# A minibinder against exodeoxyribonuclease III

The binder covers a surface of Bacteroidota exodeoxyribonuclease III made mostly of β-strands, along with neighboring loops and a few helical residues.

Target sequence, possibly one domain of the protein: MVKENMKIISYNVNGIRAALKKDFIGWLKSANPDVICLQETKAMKEQLDLEVFEEAGYIYNYWYSAQKKGYSGVAILSKIEPNHVEFGTGIESMDFEGRNIRADFDGVSVMSYICHREQTVRD

Starting minibinder, 86 residues: QKKKKRKFSLGPVIPKNAGADKIEVGVHGNADDDDDDAKKFAKKIVKNIGKILGVDIDDDDEFYIYFTPSDDDDDNEPVVVTVPRQ

Structure prediction before any mutation:
Amino acid sequence: MVKENMKIISYNVNGIRAALKKDFIGWLKSANPDVICLQETKAMKEQLDLEVFEEAGYIYNYWYSAQKKGYSGVAILSKIEPNHVEFGTGIESMDFEGRNIRADFDGVSVMSYICHREQTVRD
Amino acid sequence: QKKKKRKFSLGPVIPKNAGADKIEVGVHGNADDDDDDAKKFAKKIVKNIGKILGVDIDDDDEFYIYFTPSDDDDDNEPVVVTVPRQ
């Protein structure tokens, strides 16, 4: 009996549309993860041609964009259908601080999360 | 005093039952590797996520924290995780 390993990538793309211009799809096909988590997508779902991801095999794709265009966002792209997908954590302190998508698979949960914090630096 | 904005992202959170008793978490952020406040924040977030997922994450659990370079450029490295599938 052969057990399959699941390959997961987490990648801060710093603008998914800029990454697409730099052949992100070619890289994605070569890396060939089962699931990829993206941070700093910086695009609304409606601004993207999702077919390019789906044609690469990632027909299960989930996007959580900031309400302000061009700002912060996360995504999960998957070749495997998740059992459940959750947007946000339901914990107010975490949801206040950032964006979260969780995708639950058999025996593993994958999370894509980004937040911002302001920090005082004393010289 | 100066204020500095920091961005943090978390990679995959993998439940204990993924075929090994290890939890592997990648964290991406615009912070130095020596930033103890960022590390404490990431650990707090991971523990809260563990509570949501019903996975026990204690202080002795092995996990990995990765930070992007402090400067914002396009050369961020992806974090690759391979897990056994049940």

Every structure and outcome here is a computational prediction, and no binding has been measured. Each trial makes one or two substitutions in the parent sequence, meaning the best design up to that point. Target residues are labeled as such, and all others belong to the binder.

## The first strand and the C-terminal tail

Trial 1 makes V13N in the binder's first strand, and the predicted verdict on binding is worse. Asparagine is more polar than valine and generally less suited to strands. However, neither version can be placed reliably on the target, so no contact explains the result. V13 stays.

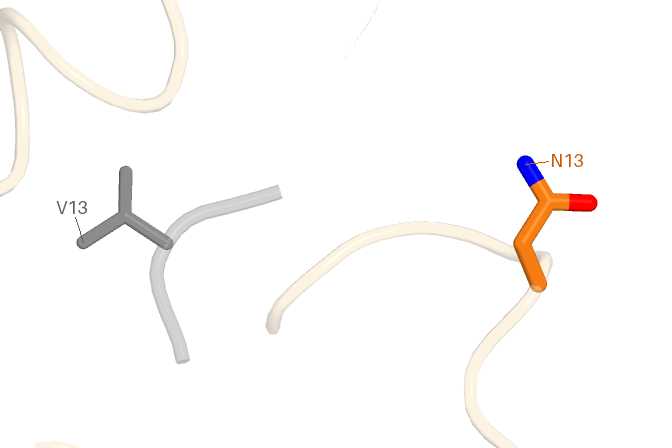
V13N, with the old binder laid onto the new pose, the old side chain gray and the new one orange; target residues, otherwise blue, are too distant to appear. Throughout, dashed lines are the polar contacts of just the one model drawn; the description keeps to bonds found in a majority of the models.

With P12I in trial 2, binding is expected to increase over the parent sequence. The binder now takes a definite position, in which I12 lies against target M111 and shares a backbone hydrogen bond with it. Proline has no backbone NH to donate, so removing it plausibly lets the first strand pair with the target. P12I is carried forward.

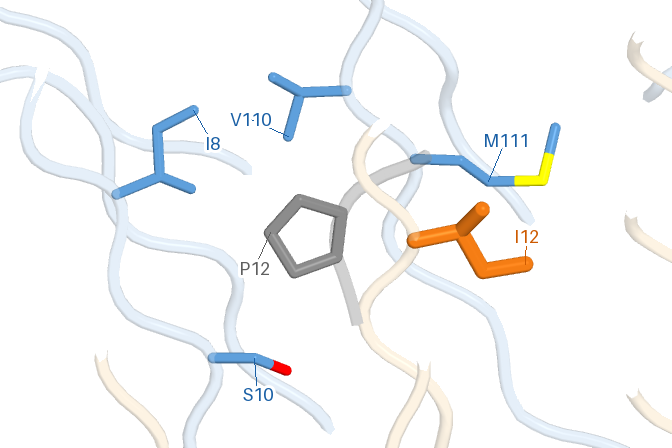
P12I beside target I8, S10, V110 and M111.

For R85V in the tail, trial 3 computes essentially unaltered binding. The backbone hydrogen bond to target E4 persists, while packing shifts from target E4 and N5 to target N5 and M6. The exchange appears roughly even, and R85 stays.

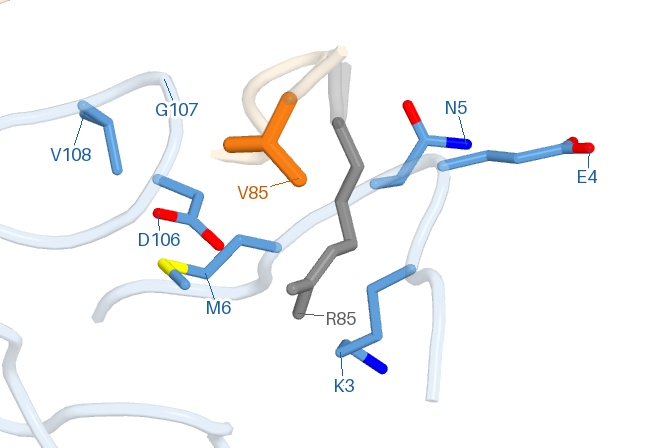
R85V with target K3 to M6 and D106 to V108.

Trial 4 tests L10H in the first strand, and predicted binding worsens. Leucine rests on target Y113 while its backbone hydrogen-bonds to target Y113 and Q39; histidine only grazes them. Further along, K3 and K4 lose contacts with target E118, Q119 and V121. A polar ring here may fit poorly enough to loosen the strand, and L10 is retained.

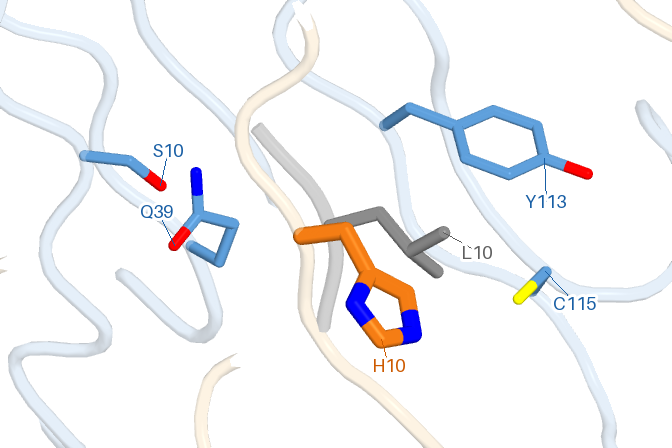
L10H among target S10, Q39, Y113 and C115.

## The paired strand and its polar neighbors

With H28R in the second strand, trial 5 is expected to bind on a level with the parent sequence. Histidine touches and hydrogen-bonds to target S10. Arginine does the same with target N12 and adds a salt bridge to target E40, while N76 trades packing on target N12 for a hydrogen bond to its backbone. One polar arrangement seems as useful as the other, and H28 stays.

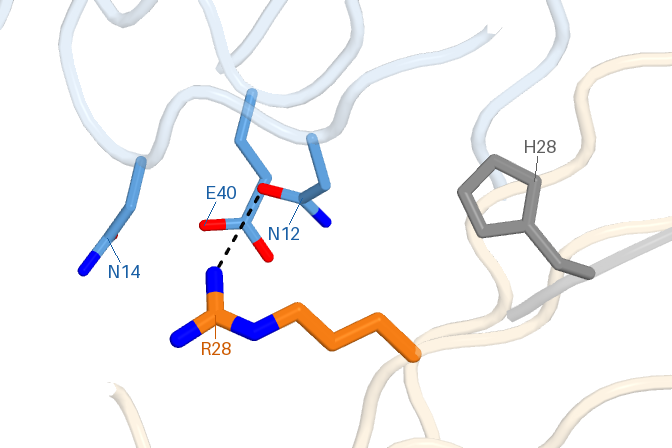
H28R near target N12, N14 and E40, with the old binder laid onto the new pose.

Computed binding for R6K, in trial 6, is about unchanged. Lysine keeps this first-strand position's backbone pairing with target R117 and its packing against target Q119. The hydrogen bond to target Q119 disappears, as does K3's contact with target E118, at little apparent cost. R6 remains.

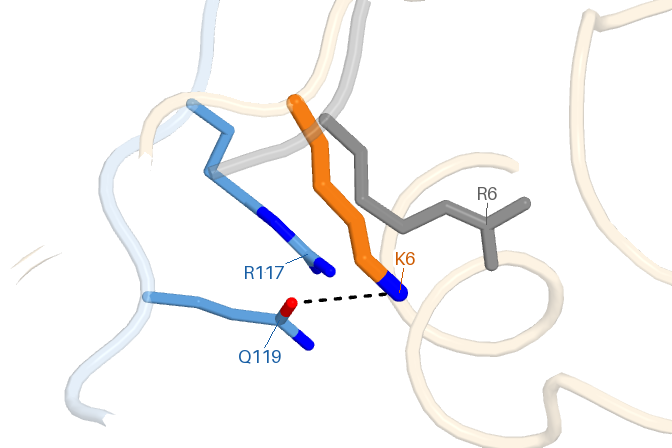
R6K beside target R117 and Q119.

Trial 7 makes I12V, and predicted binding holds steady. Valine preserves both the backbone bond and the packing with target M111. Elsewhere, S9 gains contact with target I114 and N76 loses contact with target N12. Either β-branched residue seems to serve, consistent with a need for a regular strand here. I12 is kept.

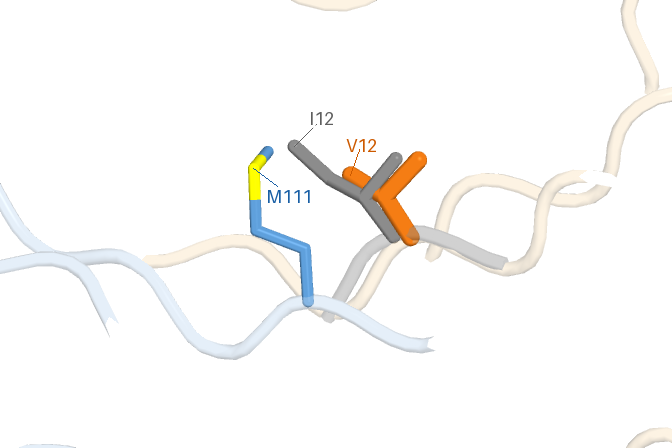
I12V against target M111.

With D37T in the binder's helix, trial 8 is expected to match the parent sequence in binding. Aspartate leans on target Q119, whereas threonine hardly reaches it, and N76 gains a hydrogen bond to the backbone of target N12. The charge at position 37 seems to matter little. The substitution is not adopted.

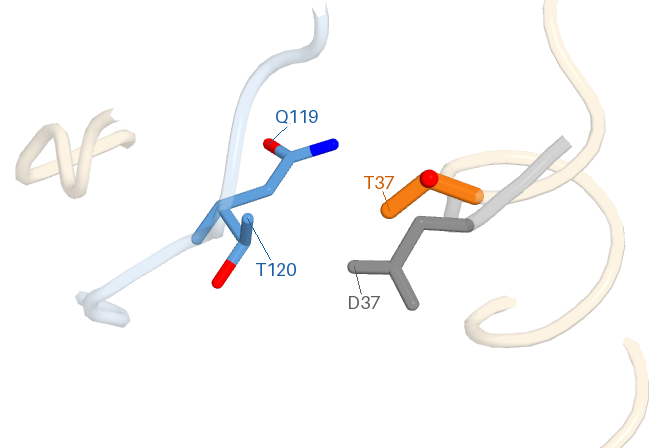
D37T near target Q119 and T120.

## Side-chain packing along the strands and helix

Trial 9 computes tighter binding for G11M/P84K. Glycine offers only a backbone hydrogen bond to target S10, whereas methionine settles against target I8, I9, S10 and C37, a largely nonpolar patch suited to its flexible side chain. In the tail, position 84 just brushes target E4 and N5 before and after, and R85 stops packing against target E4. The contacts point toward methionine, but neither substitution is tested alone. Both are carried forward.

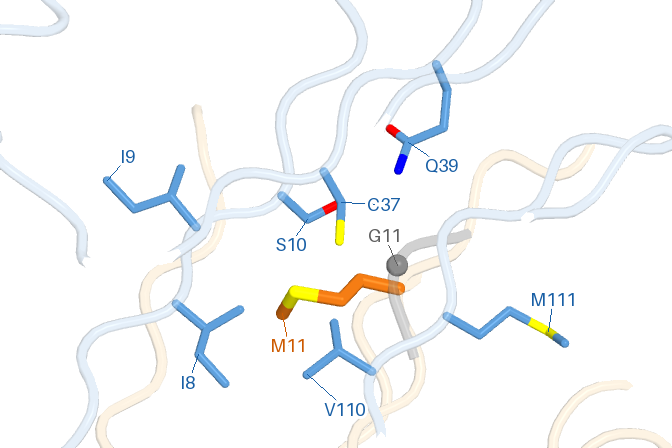
G11M among target I8, I9, S10, C37 and their neighbors.

For M11Q in trial 10, the predicted verdict is poorer binding. Glutamine still touches target S10 and C37 and hydrogen-bonds to the backbone of target I9, but gives up packing against target I8 and I9. L10 loses its bond to target Q39, while N30 gains one to target N12. The new polar bonds apparently cannot replace hydrophobic contact, and M11 stays.

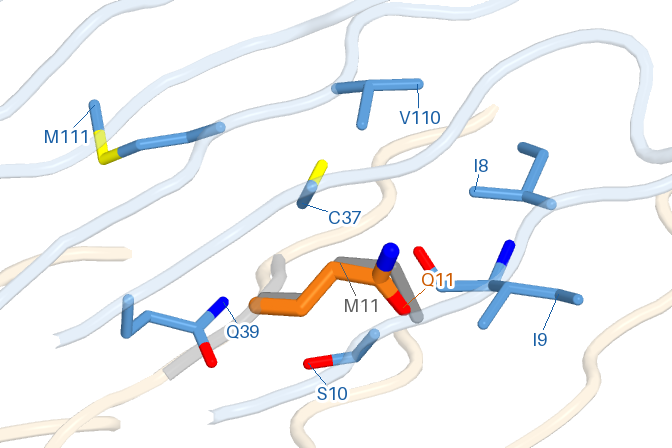
M11Q with target I8, I9, S10, C37 and Q39.

With F41E/V83P in trial 11, binding is expected to fall below that of the parent sequence. In the helix, F41 lies against target C115 and R117, and glutamate keeps only the latter contact. In the fourth strand, proline touches target I8 but loses valine's backbone bond to target M6. L10 also loses its bond to target Q39, though R85 regains contact with target E4. Lost aromatic packing, interrupted strand pairing or both could be responsible; neither substitution is kept.

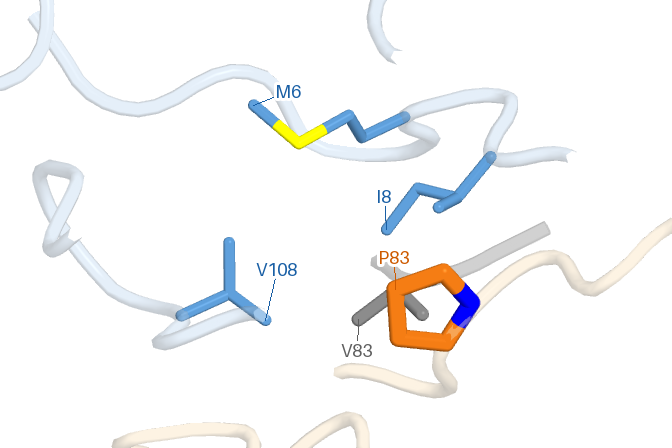
V83P beside target M6, I8 and V108.

Computed binding is weaker for L10A in trial 12. Alanine retains the backbone bonds to target Q39 and Y113 but no longer packs against the tyrosine. K7 loses contact with target I114, while T68 gains contact with target S10. Since the backbone bonds survive, leucine's nonpolar bulk probably contributes in its own right. L10 stays.

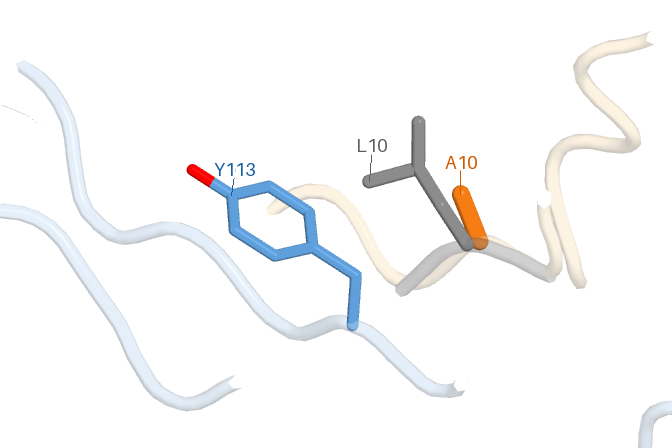
L10A next to target Y113.

Trial 13 repeats R6K, now alongside M11 and K84, and predicted binding worsens. Both residues pair with the backbone of target R117 and lie against target Q119, so the contacts do not explain why a previously neutral substitution now carries a cost. R6 is retained.

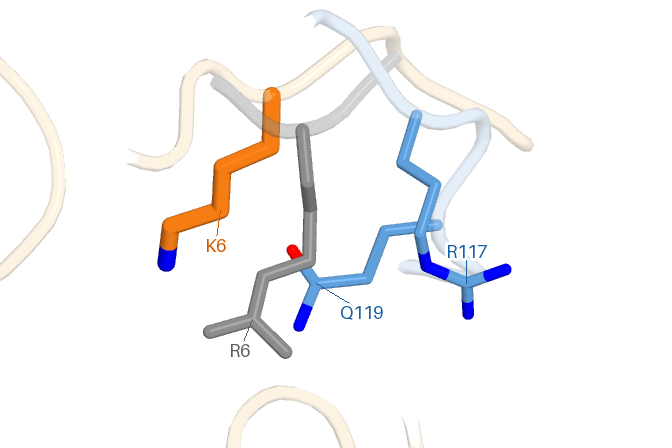
R6K with target R117 and Q119.

With L10E/I52F in trial 14, binding is expected to drop far below that of the parent sequence. Glutamate keeps the packing and backbone pairing with target Y113 but loses the bond to target Q39. In the helix, phenylalanine touches target T89 and I91, as isoleucine does. Q1 and K7 lose packing against target T120 and E40, respectively. A charge replacing leucine is a plausible cause, given the other results at position 10, but the bulkier F52 may share the blame. Both are discarded.

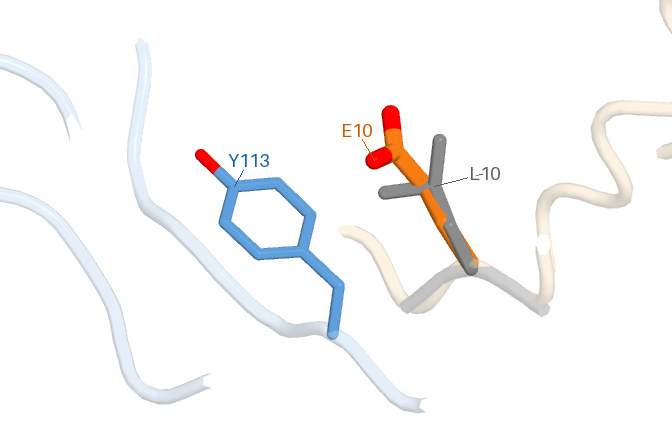
L10E beside target Y113.

## The binder's loops and tail

Trial 15 computes tighter binding for S70L. Serine in this loop has no lasting contact with the target, whereas leucine reaches target N12. The larger side chain probably helps by covering additional surface, even though its partner is polar. S70L is carried forward.

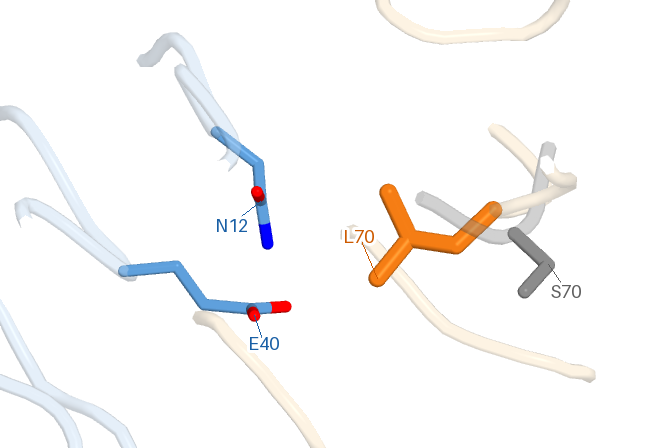
S70L near target N12 and E40.

Trial 16 returns to R85V, and the predicted verdict is weaker binding. Arginine now rests against target M6 and V108. Valine keeps those contacts and adds packing and a backbone bond with target E4, while I45 gains contact with target M94. These gains explain neither the decline nor the difference from trial 3. R85 stays.

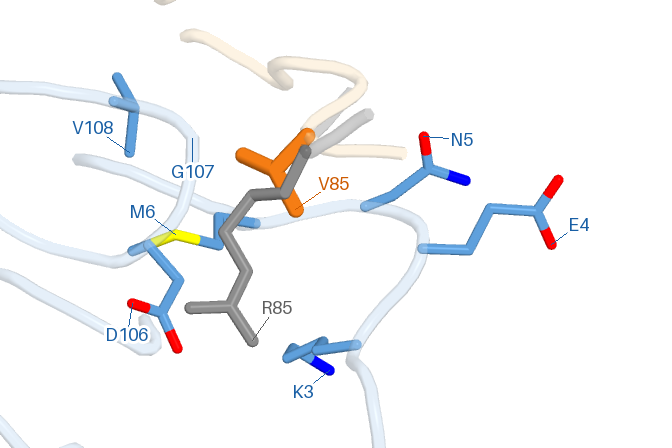
R85V alongside target K3 to M6 and D106 to V108.

## The whole interface

The best design comes from trial 15 and carries G11M/P12I/S70L/P84K. It is predicted to bind far better than the starting design, with a confidently modeled interface.

Its sequence: QKKKKRKFSLMIVIPKNAGADKIEVGVHGNADDDDDDAKKFAKKIVKNIGKILGVDIDDDDEFYIYFTPLDDDDDNEPVVVTVKRQ

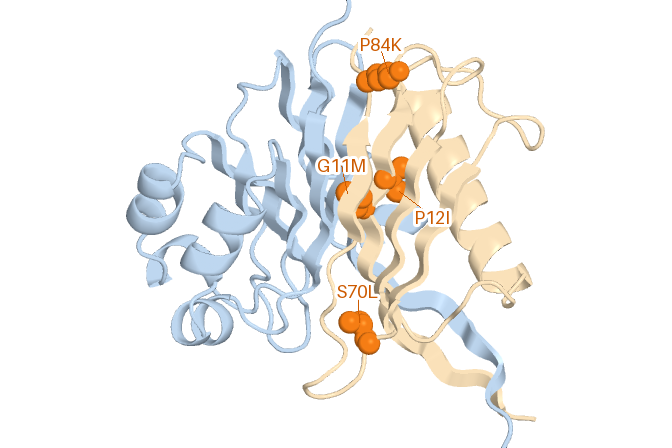
The final complex, with the target pale blue, the binder pale orange and side chains that differ from the start as orange spheres.

The predictions favor a binder that pairs with this target's strands. Even-numbered positions from 2 to 16 make backbone bonds along the target from V121 to G107, while V79, V81 and V83 pair with target S10, I8 and M6. The helix adds nonpolar packing through F41, I45, I49 and I52, though their individual contributions are untested.

The clearest side-chain preferences lie in the first strand: leucine at 10 against target Y113, methionine at 11 against target I8 and C37, isoleucine or valine at 12 against target M111, and valine over asparagine at 13. Leucine is also favored at loop position 70, while positions 28 and 37 tolerate the polar alternatives tried.

The predictions argue against proline in the pairing strands, polar replacements at 10, 11 and 13, and a small side chain at 10. They also favor keeping R6 and R85, where substitutions that are neutral in one parent sequence weaken predicted binding in a later one.